# Substitutions in a minibinder against a pyridoxamine 5'-phosphate oxidase N-terminal domain-containing protein

The target was a pyridoxamine 5'-phosphate oxidase N-terminal domain-containing protein.

Target sequence: MIDPAVRQVLDSAPHAHLATLLPDGSPHAVPVYVGTEGDHVVILTGPDSRKARNLRRDPRVALSMTPADNLFHPVILRGRVVEWLDGDAAWAIIDRLAIKYTGRPYSRELHRVVALIEPDHQRAG

Starting binder sequence: MYPFEILDLIIAESKKSPEFLAKVRKLYDEYRYEELQDEIMRRIGSYGPTREEVPPVIFFEMEDLLSSI

Co-folded model of the target and the binder:
């Protein structure tokens, strides 16, 4: 699972960027709200976003993360999406992420889903 | 103004105006983020957000928004 030092950063509302692979193999990178659910790393996304389409085709991810208050304590993680959540289960996680980052639950105006990421490499600096 | 309030304003204005949505989509897809910020401010600035409050919504929310509408 998730190393304690890595979990501590994931749970701290880090500045996190998710890398996924475009159809031609080129990298795509965007900031994401990130957290944990059990032994998975979680992100939220629109179900048909570029990152979601990339991940359905090729589930490999990389995350580069920095604690909001410490540039020199980065966390690097690689893994793969192993499950997608929708509906009430997803929204429980989505609201927890939104409250962690912004203090408020997420907007209900558009459909969102959660990707569960199983890590395979992780390093805290 | 909170990021989700700004997000909801952008969603509402995009539903009202296909022209606004098309402009926002084009600017986002072309990585023209400063022009996108200006376009959003022209459309919703009267509701009270500052220019500095828009970029977090662009970078965290826009990919997902545009895929949903």
């Amino acid at each position: 699972m998730i190393d304690p030092a890595v979990r501590q950063v994931l749970d701290s509302a880090p500045h996190a960027h998710l890398a996924t692979l475009l159809p031609d193999g080129s990298p795509h990178a965007v900031p994401v709200y990130v957290g944990t659910e059990g032994d998975h790393v979680v992100i939220l996304t629109g179900p048909d976003s570029r990152k979601a389409r990339n991940l359905r085709r090729d589930p490999r991810v990389a995350l580069s993360m920095t604690p909001a208050d410490n540039l020199f304590h980065p966390v690097i993680l690689r893994g793969r999406v192993v499950e997608w959540l929708d509906g009430d289960a997803a929204w429980a996680i989505i609201d927890r992420l939104a409250i962690k980052y912004t203090g408020r639950p997420y907007s209900r105006e558009l459909h969102r889903v959660v990707a569960l990421i199983e890590p395979d490499h992780q390093r805290a600096g | 103004m909170y990021p989700f309030e700004i997000l909801d304003l952008i969603i509402a204005e995009s539903k009202k105006s296909p022209e606004f949505l098309a402009k926002v989509r084009k600017l986002y897809d072309e990585y023209r983020y400063e022009e996108l910020q200006d376009e959003i401010m022209r459309r919703i600035g009267s509701y009270g957000p500052t220019r500095e409050e828009v970029p977090p919504v662009i970078f965290f929310e826009m990919e997902d928004l545009l895929s949903s509408i």

Nothing was measured experimentally; all structures and effects on binding were predicted by computation.

## Binder helix 4

The first mutant carried D64→L. Binder D64 had formed a salt bridge with target K51 and hydrogen bonds to T45 and the G46 backbone. Relative to the starting design, which served as the current lead, the substitution made the predicted interaction much weaker. The mutant could not be placed reliably on the target. Leucine is close to aspartate in size but can make none of these polar bonds, which probably explained the loss.

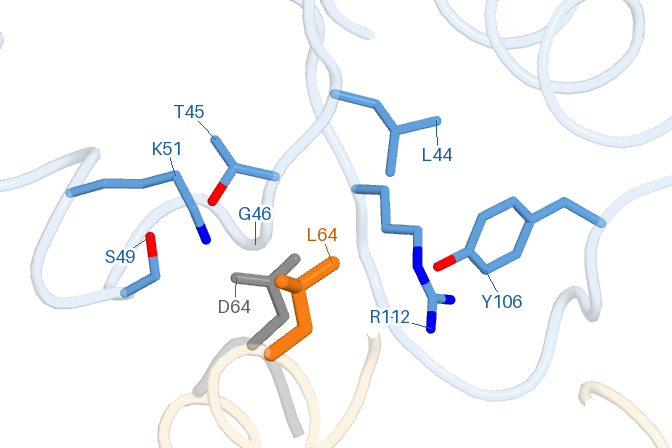
D64→L near target T45, G46 and K51, with the old side chain in gray, the new one in orange and target residues in blue. These views use one predicted model apiece and draw its polar contacts as dashes; only those that persist from model to model count as bonds in the text.

L65→F enlarged a binder side chain that rested against target L110. With the current lead as the baseline, it lowered predicted affinity. No dependable model of the complex emerged, but the rigid aromatic ring may have fitted less well beside L110 than leucine did.

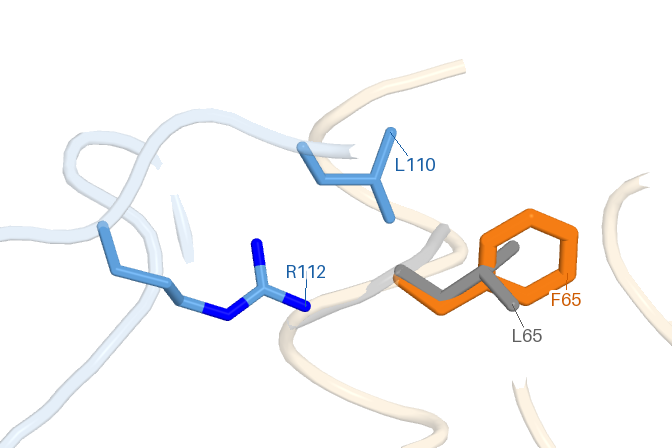
L65→F with target L110 and R112.

E63→W replaced a binder glutamate that paired with target K51, lay against S49 and R50, and hydrogen-bonded to H28 and the backbone of R50 and K51. Once it was introduced, the modelled interaction weakened greatly, and the binder's position became uncertain. This basic patch appeared suited to a carboxylate, whose bonds a bulky, neutral indole could not reproduce.

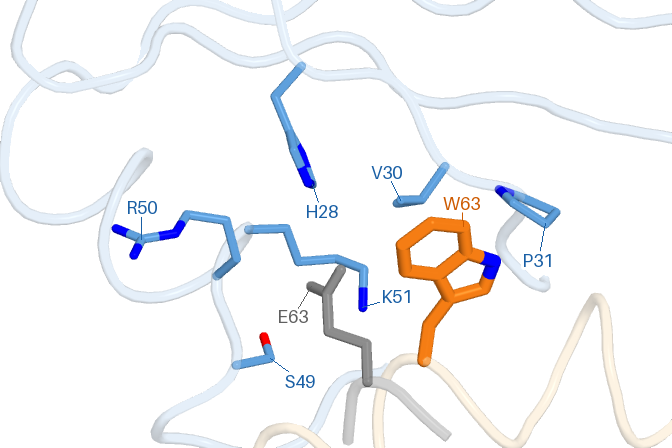
E63→W with target H28, S49, R50 and K51.

F59→S removed a binder ring that leaned on target P31. Predicted affinity was severely compromised. Without a trustworthy bound structure, this mutant alone could not distinguish the loss of the ring from the effects of serine, which is polar and a relatively poor helix former.

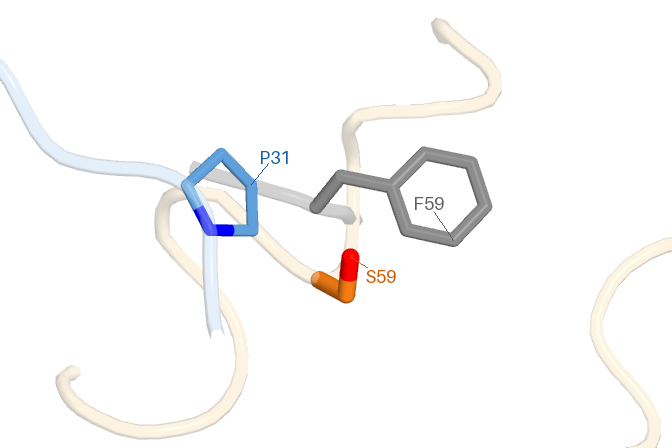
F59→S with target P31.

## Binder positions facing target residues 98–112

In helix 1, F4→K put a positive charge where the binder had contacted target A98, T102, P105 and Y106. Computed affinity turned out far lower, and no reliable binding geometry was found. Lysine was probably costly to shield from water on this partly nonpolar surface, and nearby target R104 may have repelled it.

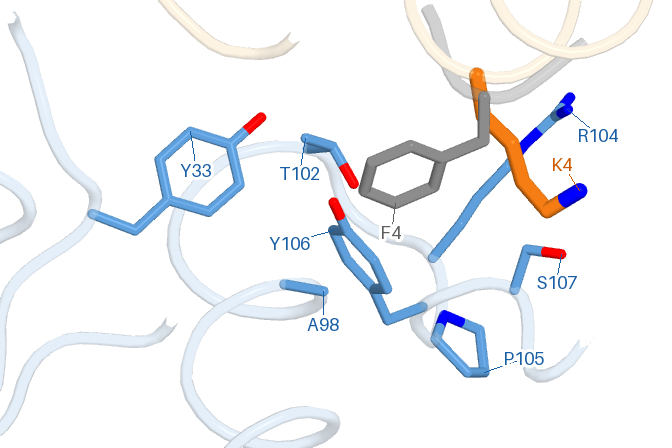
F4→K with target A98, T102, R104, P105 and Y106.

S68→W altered the end of binder helix 4, where serine touched target L110 and hydrogen-bonded to R112. In terms of binding, the mutant was predicted to be far inferior to the current lead. Its contacts could not be assigned with confidence. Tryptophan removed the hydroxyl and may have been too large for the site.

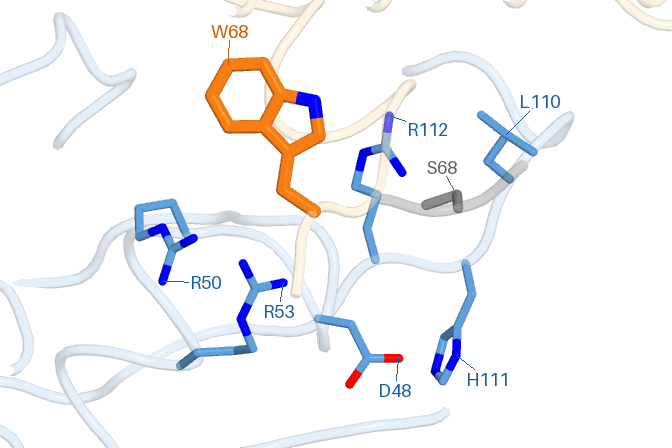
S68→W, laid onto the earlier design's pose, with target D48, L110, H111 and R112.

D8→N neutralized a binder aspartate that hydrogen-bonded to target S107 and sat against the similarly charged E109. Compared with the current lead, still the starting design, it made the predicted interaction much weaker. The complex was too uncertain to interpret. The original contacts did not explain the result, since asparagine should relieve the repulsion and can still form hydrogen bonds.

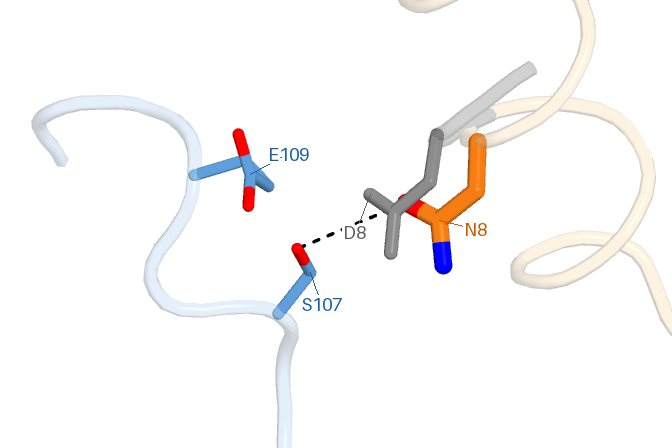
D8→N with target S107 and E109.

F4→M exchanged the binder ring lying against target A98, T102, P105 and Y106 for a flexible, nonpolar chain. It raised predicted affinity above the baseline, and the mutant became the current lead. Methionine contacted target R104, Y106 and S107, while binder E5 lost its salt bridge to R104 and binder D8 no longer pressed against E109. A pliable side chain may have followed this target loop well enough to outweigh the lost salt bridge.

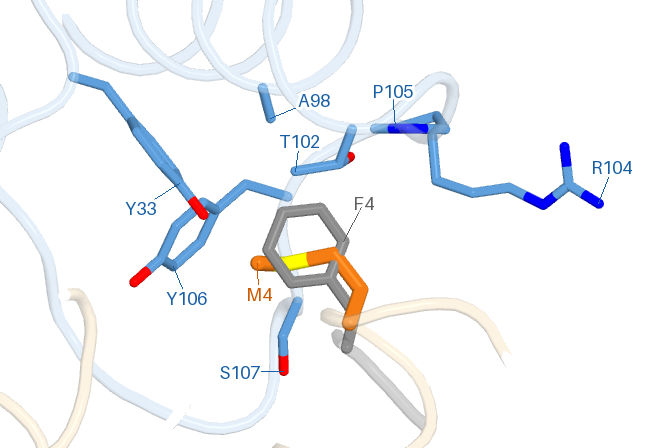
F4→M with target A98, T102, R104, P105, Y106 and S107.

## Contacts around target Y33 and K51

F60→M changed the binder residue covering target P31, V32 and Y33. With this substitution in place, the modelled interaction strengthened, and M60 was carried forward alongside M4. Methionine kept the same partners, and elsewhere binder K15 gained a salt bridge to target E109. The local contacts offered no clear explanation, although a more flexible side chain may have let the binder settle differently.

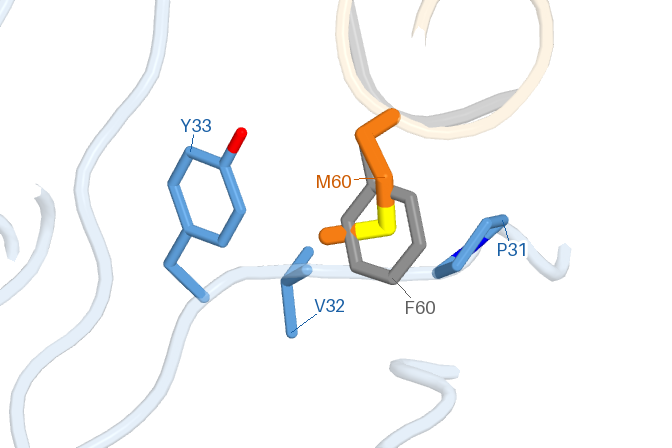
F60→M with target P31, V32 and Y33.

M4→E placed an acid at a binder position that, in the current lead, touched target Y33, R104 and Y106. Predicted affinity was heavily compromised. Glutamate formed a salt bridge with R104 but gave up both tyrosines. Binder E61 gained a salt bridge to target R112 and lost its hydrogen bond to Y33, while binder S68 parted from target L110 and R112. The new ion pairs apparently could not repay the lost packing and hydrogen bonds.

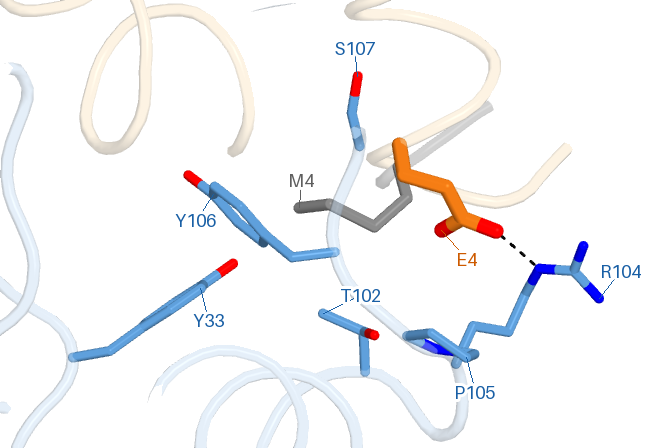
M4→E with target Y33, R104 and Y106.

E63→Q kept the shape but removed the charge of the binder residue that engaged target H28, S49, R50 and K51. Computed affinity came out lower. Glutamine hydrogen-bonded to H28 and K51, but the salt bridge and the bonds to the target backbone were gone. Together with the tryptophan mutant, this suggested that the negative charge itself mattered here.

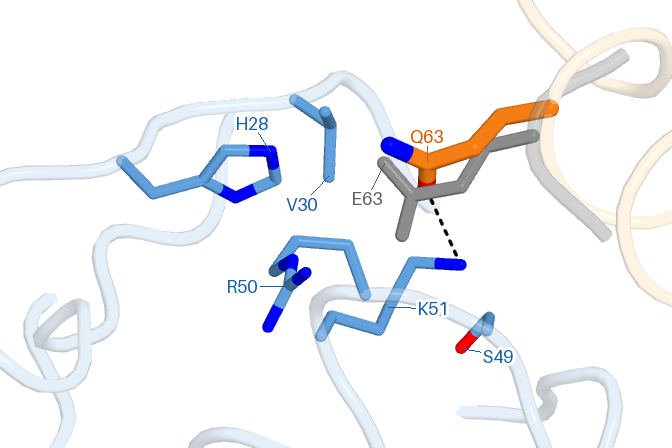
E63→Q with target H28, S49, R50 and K51.

## Binder helix 1 and the contact with target P31

K15→R altered the binder's salt-bridge partner for target E109. The mutant was predicted to be a better binder than the current lead and took its place. Arginine preserved the salt bridge and added a hydrogen bond to the E109 backbone. Its longer reach and additional hydrogen-bond donors probably allowed it to engage side chain and backbone together.

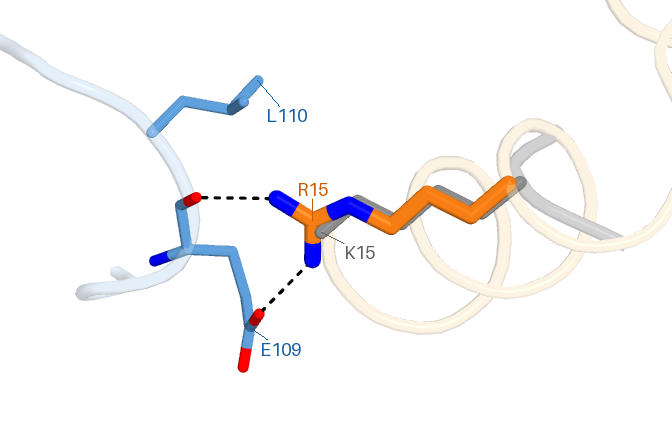
K15→R with target E109 and L110.

M4→K replaced the binder methionine nestled against target R104, Y106 and S107. Relative to the current lead, it made the predicted interaction far weaker, and no credible bound arrangement was obtained. Lysine had now fared badly in two backgrounds and glutamate in one, suggesting that this site disfavored charge of either sign.

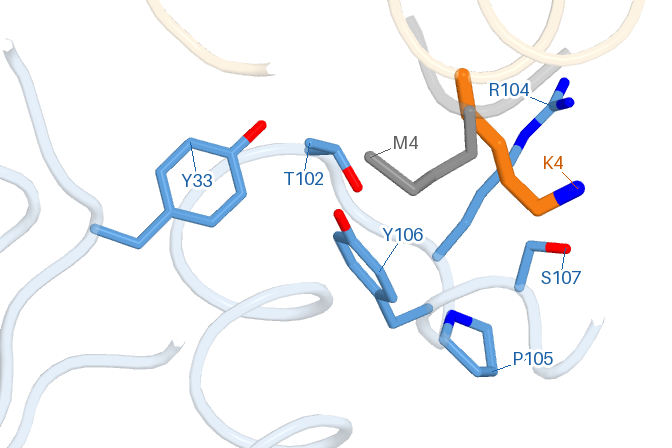
M4→K with target R104, Y106 and S107.

F59→A trimmed a binder ring that by this stage only grazed target P31. Against the current lead, it raised predicted affinity and was retained. Alanine likewise made only marginal contact with P31, so the contacts did not account for the gain. The ring was apparently dispensable, and alanine's strong preference for helices could explain why it fared so differently from serine. Serine had been tested in the starting design, however, so the comparison was indirect.

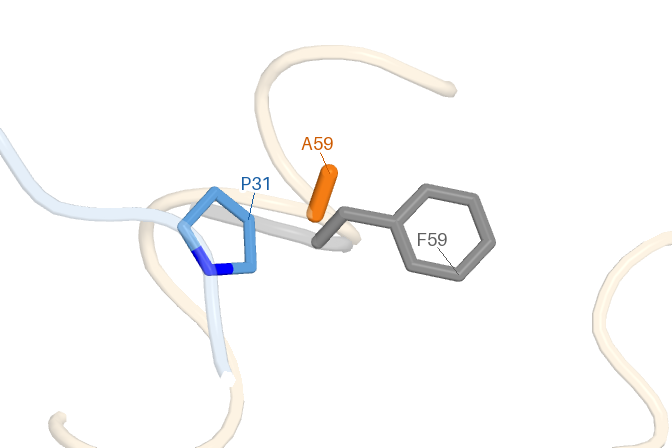
F59→A with target P31.

L7→P changed a residue in binder helix 1 that lightly brushed target Y106 and S107. Once proline was introduced, the modelled interaction weakened sharply, and the binder could not be positioned with confidence. Proline lacks the backbone amide hydrogen that a helix relies on, so it probably distorted the segment presenting binder M4 and D8.

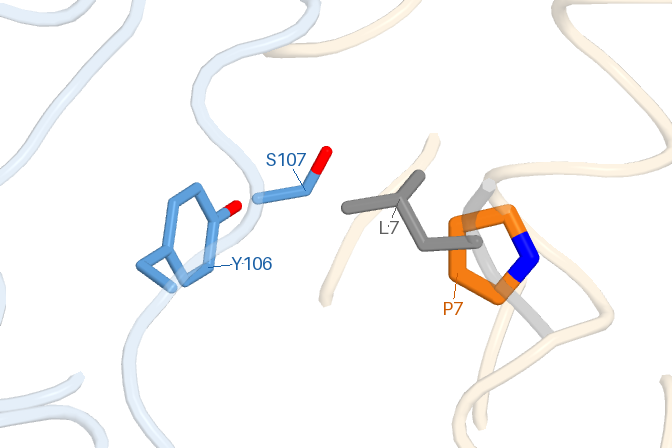
L7→P with target Y106 and S107.

M4→F restored the starting residue where the binder's methionine met target R104, Y106 and S107. Predicted affinity was compromised, and methionine was kept. The ring returned to target A98, T102, P105 and Y106. Binder D8 again pressed against target E109 and binder E61 gained a salt bridge to target R112, while binder P3 lost its contact with target T102 and binder S68 its hydrogen bond to R112. The preference for methionine thus held in a second background, possibly because the rigid ring shifted how the binder sat.

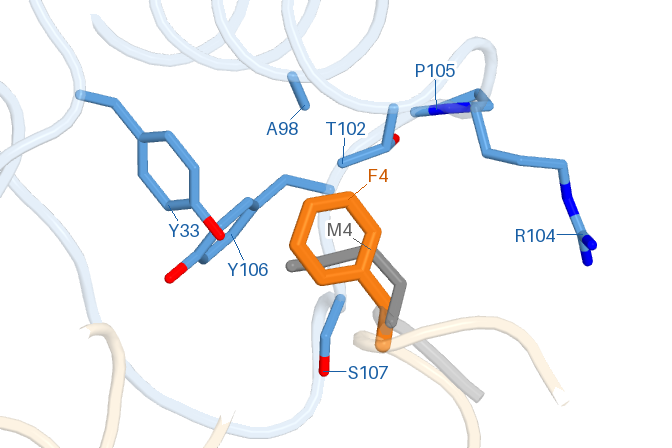
M4→F with target A98, T102, R104, P105, Y106 and S107.

## The interface as a whole

The best design overall combined F4→M, K15→R, F59→A and F60→M. It was predicted to bind far better than the starting design, and its interface was modelled with confidence.

Final binder sequence: MYPMEILDLIIAESRKSPEFLAKVRKLYDEYRYEELQDEIMRRIGSYGPTREEVPPVIAMEMEDLLSSI

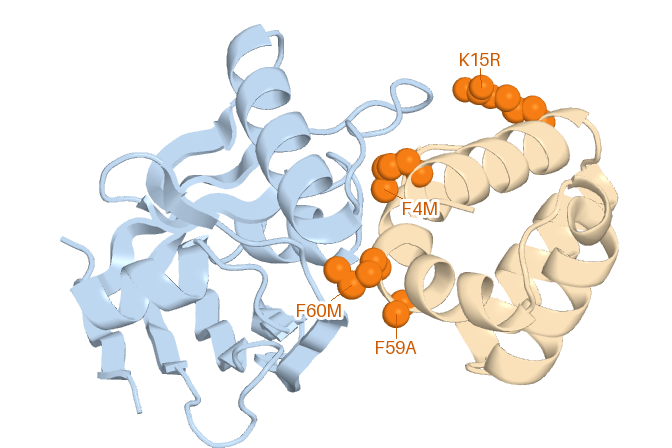
The final complex, with the target in pale blue, the binder in pale orange and the side chains that differ from the start as orange spheres.

On binder helix 4, the predictions favored carboxylates at positions 63 and 64, which paired with target K51 and hydrogen-bonded to H28, T45 and the nearby backbone. They preferred methionine to phenylalanine at binder position 60, over target P31, V32 and Y33, and alanine at 59. Beside target L110, binder L65 and S68 fared better than larger aromatic replacements. Binder E61 hydrogen-bonded to target Y33 and Y106, and binder S67 to the S49 backbone, although neither was varied.

On binder helix 1, the predictions favored a flexible, nonpolar methionine at position 4 against target R104, Y106 and S107, aspartate at 8 for target S107, and arginine at 15 for target E109. Across the binder, they argued against a charge at position 4, neutral replacements for the acids at 8, 63 and 64, aromatic bulk at 65 and 68, and weak helix formers such as proline at 7 or serine at 59. Additional salt bridges were not favored when they came at the expense of existing packing and hydrogen bonds.